Interviewer: The target is an N-acetyltransferase domain-containing protein from Bacillales, and the binder is a 112-residue nanobody.

The target sequence is: MAGQLYLMKPCAELQAEYISFYEEWKESGEPIVPWVVDREPYDFPAYLEFLESESNEENLPDGYVPHSTYWLVNEERRIVGAVNIRHRLNERLRKNSGHIGYGIRPSERRKGYATEILAQALPITSELGINEVLVICDYDNVASEKTIRKNGGVFESECTDDDGLVIRRFWITRPS

The starting nanobody is: EVQLVESGGGLVQAGGSLRLSCVASGIDDKLGVVAWYRQPPGNERDWVATISDDGTDYADSVKGRFTVSRDNAKNTLYLQMNSLEPEDTATYYCWDIRNKIWGQGTLVTVSS

Structure prediction before any mutation:
Amino acid sequence: MAGQLYLMKPCAELQAEYISFYEEWKESGEPIVPWVVDREPYDFPAYLEFLESESNEENLPDGYVPHSTYWLVNEERRIVGAVNIRHRLNERLRKNSGHIGYGIRPSERRKGYATEILAQALPITSELGINEVLVICDYDNVASEKTIRKNGGVFESECTDDDGLVIRRFWITRPS
Amino acid sequence: EVQLVESGGGLVQAGGSLRLSCVASGIDDKLGVVAWYRQPPGNERDWVATISDDGTDYADSVKGRFTVSRDNAKNTLYLQMNSLEPEDTATYYCWDIRNKIWGQGTLVTVSS
């Protein structure tokens, strides 16, 4: 079964696999997406605690939104991507970031995994009560736009974000 | 079948105000993500404002002057337009993102 990929909650059992994933991304020199992957993981128990604590609204400052992280893992336990799901939007997220940030390991790209990670994230958004999902990409990122459209994204707008970058906003409606 | 009907357009002097309405019919539940767009004469449709369960957002050119709201009991979307300028002259459309349906449009003309 080609493409047997599964989203998993971060776990201690995959420490070596995650550090390999992180180091490949850092060595690439590319901007890391989602932002939680850019955080240094070498104190791995602390990293897992950070991810867990950030998913609980009780522990967050006013105005900060909870978010959940998942790893896209293949049958050999290789981590090929990561996705971060914000449980709701504040004004900044609505403008710049949306509900979902995701990224695919540099060496694993162009295999349809971006489409798959977004597709698997969408049922999780439904479990969180998010029935209309905002996904944002850079205006010139044709691959990301195709991924979003393949997952049912409907174009809303093209705008300039807080950093001066032109972005495109899409909404994905979950089945009721 | 979902249908959207805009109303409230007309002629107004610069500095004036108008309130547009968009009434949805054929909705099974409530309005989802809905948005206002405008098409100036001879131009493409431009995004104006969106309202969703997570809040509202506005194009930079209208922020502070326009307010989008909705009344779910009436399945109606509103656009309050204040401090209108001649550059706001356009046909205004509402769009239901969930159902991918446009309204017919309502013309707003702002005279100098």

Where do they meet?

Designer: On target strands carrying E132, V154, E156, R169 and W171, beside the helix residue R94 and the loop residues L89 and H99. Numbering is sequential along each chain, with no antibody scheme. Every structure and binding outcome here is a prediction, with no measurement behind it.

Interviewer: Each step mutates the incumbent, the best design so far. Would you expect D53N, in CDR2, to destabilise the complex?

Designer: No, the complex is predicted to be stabilised. Binder D53 has no steady contact, whereas N53 rests against target E132 and makes a backbone hydrogen bond to it. Removing a negative charge near a glutamate probably eases that approach. D53N is carried forward.

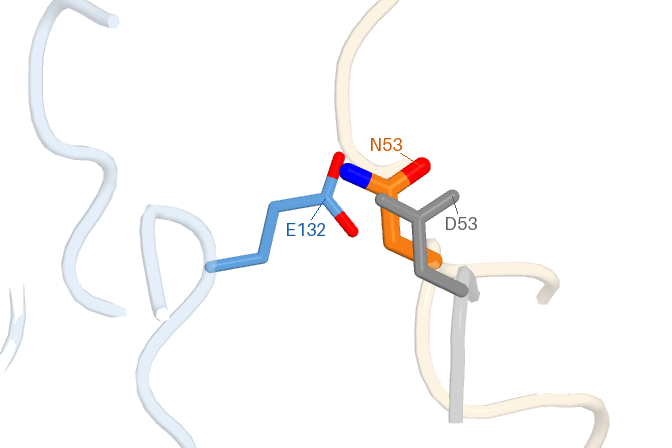
D53N beside target E132, with the old side chain gray, the new one orange and the target residue blue. Here and below, any dashes link polar atoms that lie close in one sampled model; only those that persist from model to model count as bonds in the text.

Interviewer: If S52P, next door, were adopted, would it be worth keeping?

Designer: No, predicted binding declines sharply. Binder S52 lies against target W171, and with proline no reliable binding arrangement emerges. Proline removes the hydroxyl and constrains the backbone, either of which may disturb the loop.

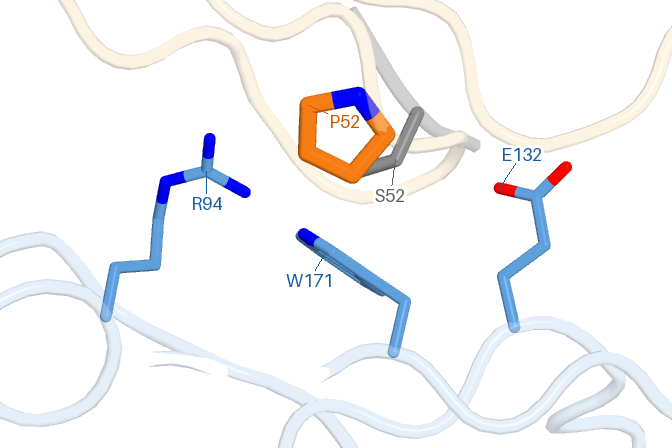
S52P laid onto the incumbent's pose, with target R94, E132 and W171.

Interviewer: Does T56A, also in CDR2, leave affinity intact?

Designer: Yes, predicted affinity is about the same. Binder T56 makes a backbone hydrogen bond to target R94, while alanine only grazes that residue. Neither the bond nor the threonine side chain seems decisive. The incumbent keeps T56.

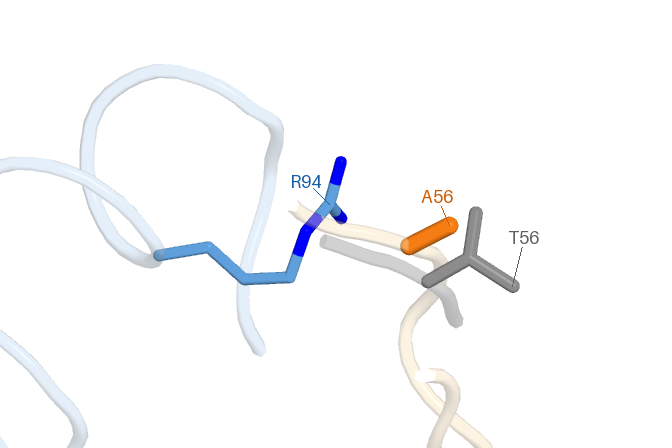
T56A beside target R94.

Interviewer: Would V33I, in CDR1, bind better or worse than the incumbent?

Designer: Worse, by prediction. Both side chains meet target E132 and W171, but the salt bridge from binder D57 to target R94 disappears. The extra carbon gains no new partner and may nudge the binder out of position.

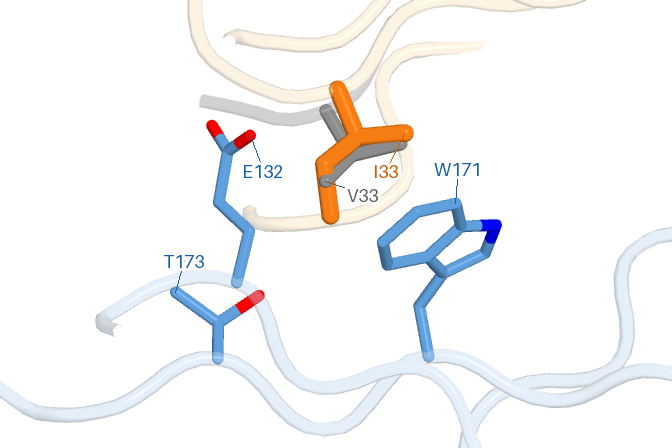
V33I with target E132, W171 and T173.

Interviewer: Would you expect I97L, in CDR3, to destabilise the complex?

Designer: Yes, the computed loss is large. Binder I97 nestles against target V154, E156 and W171, and the leucine variant cannot be placed with confidence. The two residues match in size and are both hydrophobic, so the branching position probably matters.

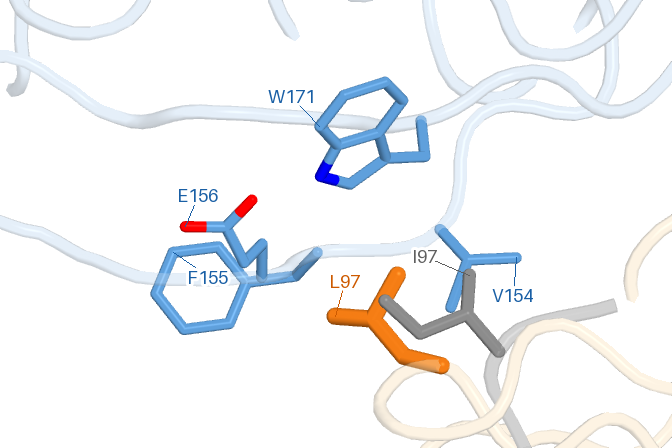
I97L with target V154, F155, E156 and W171.

Interviewer: Would S52T, in CDR2, be worth keeping?

Designer: No, modelled binding declines. Threonine still touches target W171, but binder D54 loses its packing against target L89, and binder D57 its salt bridge to target R94. The added methyl may displace the rest of the loop.

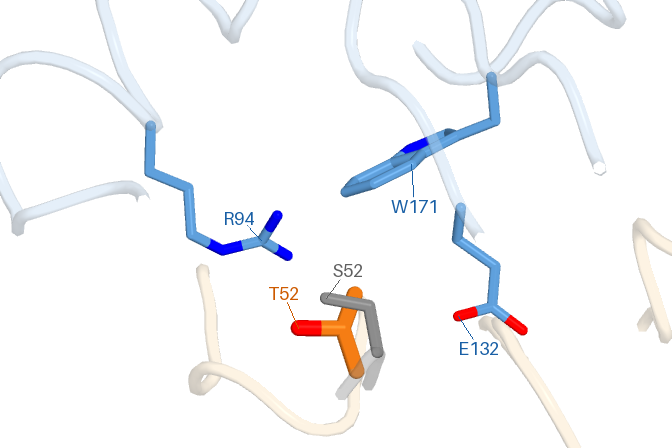
S52T with target R94, E132 and W171.

Interviewer: Does S52I leave affinity intact?

Designer: No, predicted affinity drops steeply. Serine's contact with target W171 gives way to no convincing complex at all. Together with threonine, this suggests there is little room for a branched side chain.

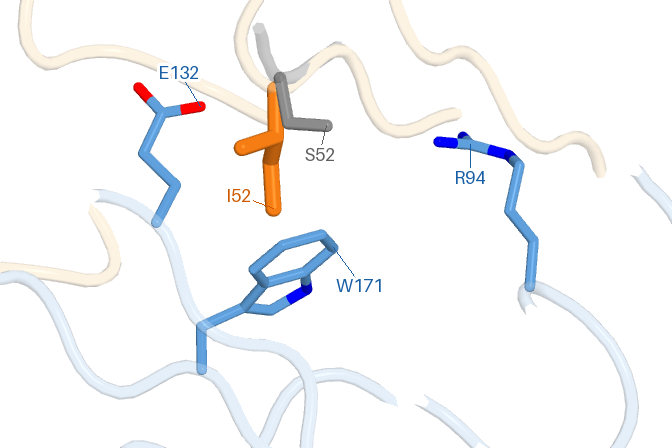
S52I laid onto the incumbent's pose, with target R94, E132 and W171.

Interviewer: Would G55S, further along CDR2, bind better or worse?

Designer: It is predicted to bind far worse. Binder G55 only brushes target R94, yet the serine variant finds no dependable fit. Contacts don't explain that; the loop may need a backbone shape that glycine adopts most easily.

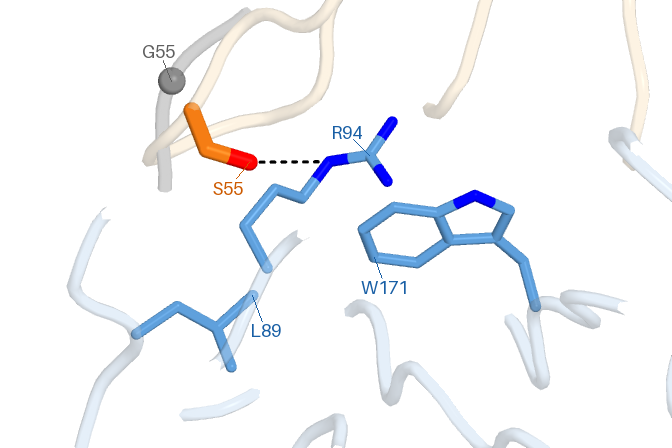
G55S with target L89, R94 and W171.

Interviewer: Would you expect D57T, in the same loop, to destabilise the complex?

Designer: No, it is predicted to be greatly stabilised. Binder D57 forms salt bridges with target R94 and R169, but also sits near the target's negative E156. Threonine gives up both bridges and instead hydrogen bonds to R169 and lies against it. Elsewhere, binder D60 gains a salt bridge with target K95. Relief from repulsion, plus the new contacts, plausibly outweighs the lost bridges. The incumbent now carries D53N and D57T.

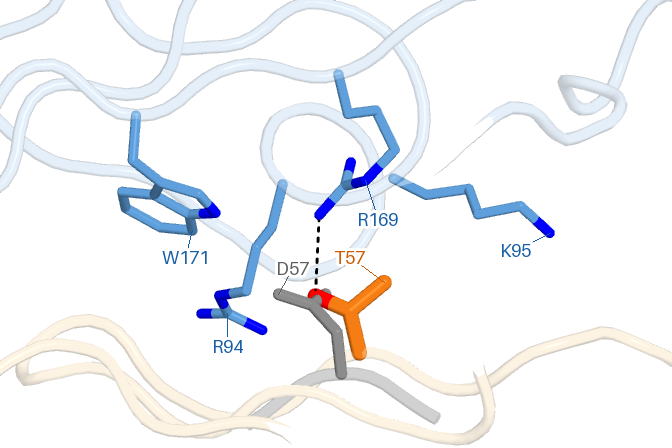
D57T with target R94, K95, R169 and W171.

Interviewer: On that background, would S52F be worth adopting?

Designer: No, computed binding falls a long way. An aromatic ring could in principle stack on target W171, which serine touches, but this variant has no trustworthy placement. The ring is probably too bulky.

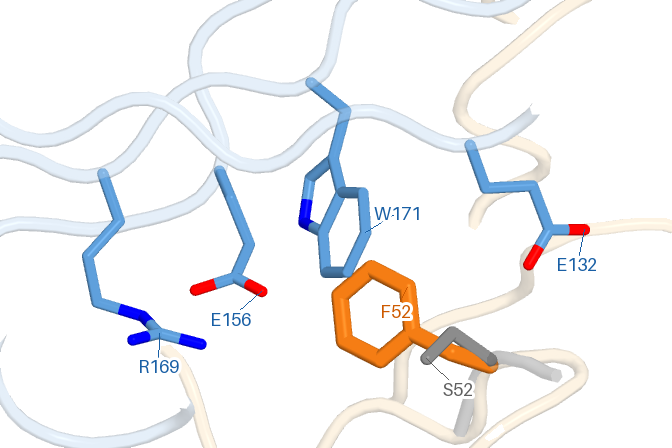
S52F laid onto the incumbent's pose, with target E132, E156, R169 and W171.

Interviewer: Does G32D, in CDR1, leave affinity intact?

Designer: No, expected affinity drops heavily. Binder G32 makes only glancing contact with target E132, and with aspartate the binding arrangement becomes uncertain. An acid beside that glutamate may be repelled, though losing glycine's small size or flexibility could also matter.

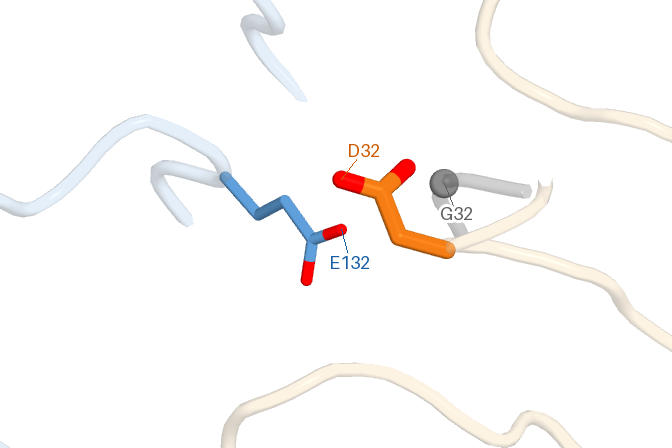
G32D laid onto the incumbent's pose, with target E132.

Interviewer: Would S52D bind better or worse than the incumbent?

Designer: Far worse in the predictions, with no credible complex to replace serine's fit against target W171. Aspartate adds both bulk and a charge near target E132. Since every replacement tried here is larger than serine and loses, limited space is the simplest shared explanation.

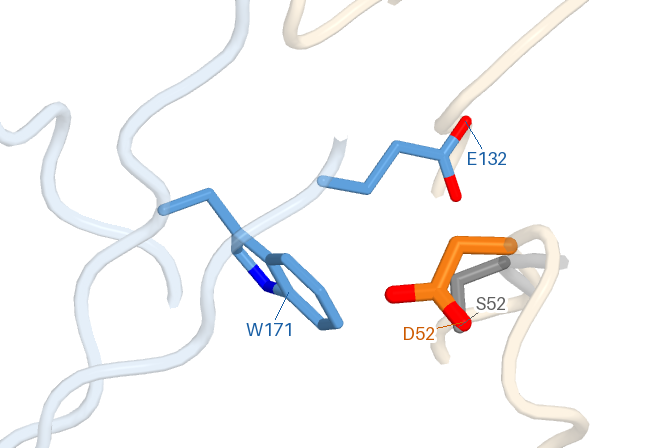
S52D laid onto the incumbent's pose, with target E132 and W171.

Interviewer: With D57T now present, would you expect V33I to destabilise the complex?

Designer: Yes, it is again predicted to be destabilised. Isoleucine keeps valine's contacts with target E132 and W171 and even adds T173, so more contact need not mean a better fit. There is no longer a binder D57 salt bridge to lose, which points to side-chain shape as the common problem.

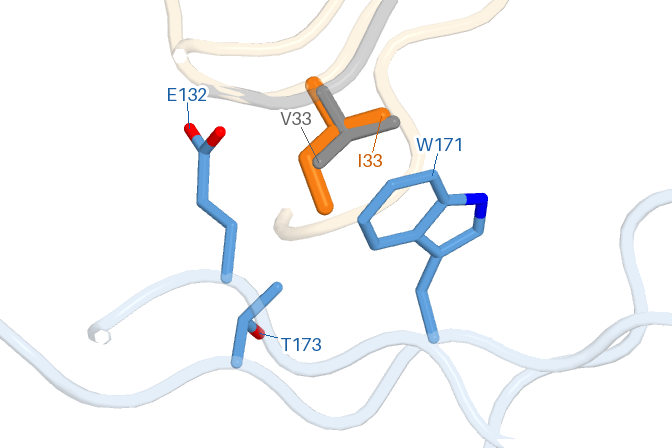
V33I with target E132, W171 and T173.

Interviewer: If D54V, in CDR2, were adopted, would it be worth keeping?

Designer: No, predicted binding declines severely. Binder D54 touches target L89, makes a backbone hydrogen bond to R94 and hydrogen bonds to H99. Valine keeps the first two and adds packing against target R94 and W171, but loses the H99 bond. That polar interaction seems worth more than the added hydrophobic contact.

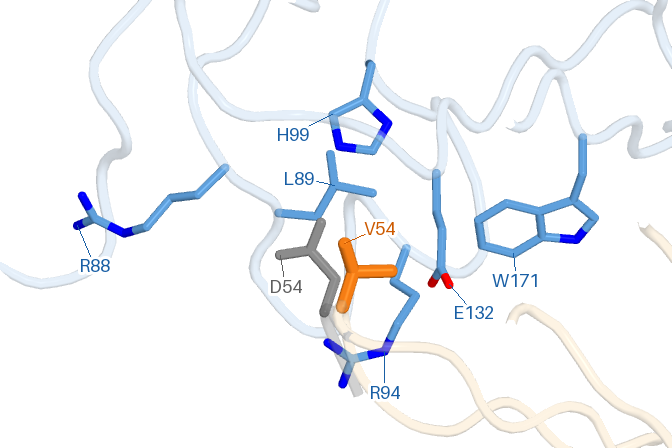
D54V with target R88, L89, R94, H99, E132 and W171.

Interviewer: Does T50I, also in CDR2, leave affinity intact?

Designer: No, modelled affinity drops sharply. Binder T50 hydrogen bonds to target E156 and sits against it and W171; the isoleucine variant cannot be positioned reliably. It likely suffers from putting a larger, nonpolar group where the glutamate had a hydroxyl partner.

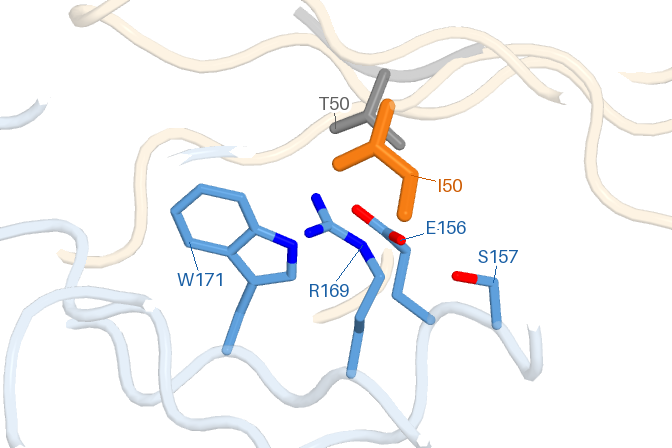
T50I laid onto the incumbent's pose, with target E156, S157, R169 and W171.

Interviewer: Which design comes out best overall?

Designer: The one carrying D53N and D57T. It is predicted to bind far better than the start, with moderate confidence in its modelled interface.

Its sequence is: EVQLVESGGGLVQAGGSLRLSCVASGIDDKLGVVAWYRQPPGNERDWVATISNDGTTYADSVKGRFTVSRDNAKNTLYLQMNSLEPEDTATYYCWDIRNKIWGQGTLVTVSS

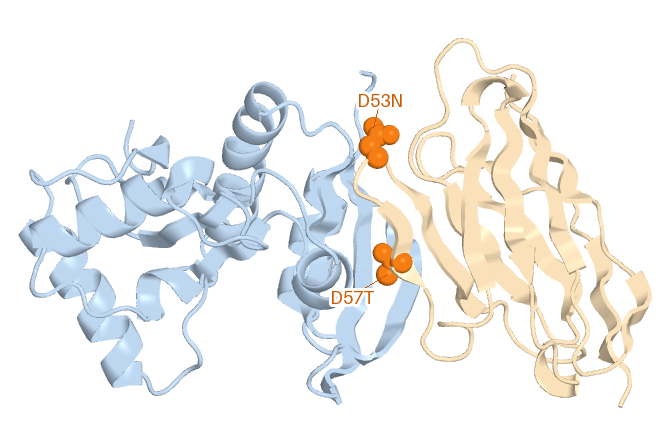
The final complex, with the target pale blue, the binder pale orange and the side chains changed by D53N and D57T as orange spheres.

Interviewer: So what does this target want from a binder?

Designer: The predictions favor a close fit around target W171, supplied by binder V33, T50, S52 and I97. That means valine at 33, a small serine at 52 and isoleucine's particular branching at 97. The binder's framework residues Y37 and W47 also contact the target strand around E156, though no step tests them.

Around that core, they favor well-placed polar groups: binder T50 for target E156, D54 for H99 and T57 for R169, with neutral N53 beside target E132 and glycine kept at 32 and 55.

They disfavor extra bulk at 33 or 52, nonpolar replacements for the hydrogen-bonding residues at 50 and 54, and acids at 32, 52, 53 or 57, near the target's glutamates. Charge has to be judged locally: aspartate is preferred to valine at 54, while at 57 a neutral threonine is favored even over two salt bridges.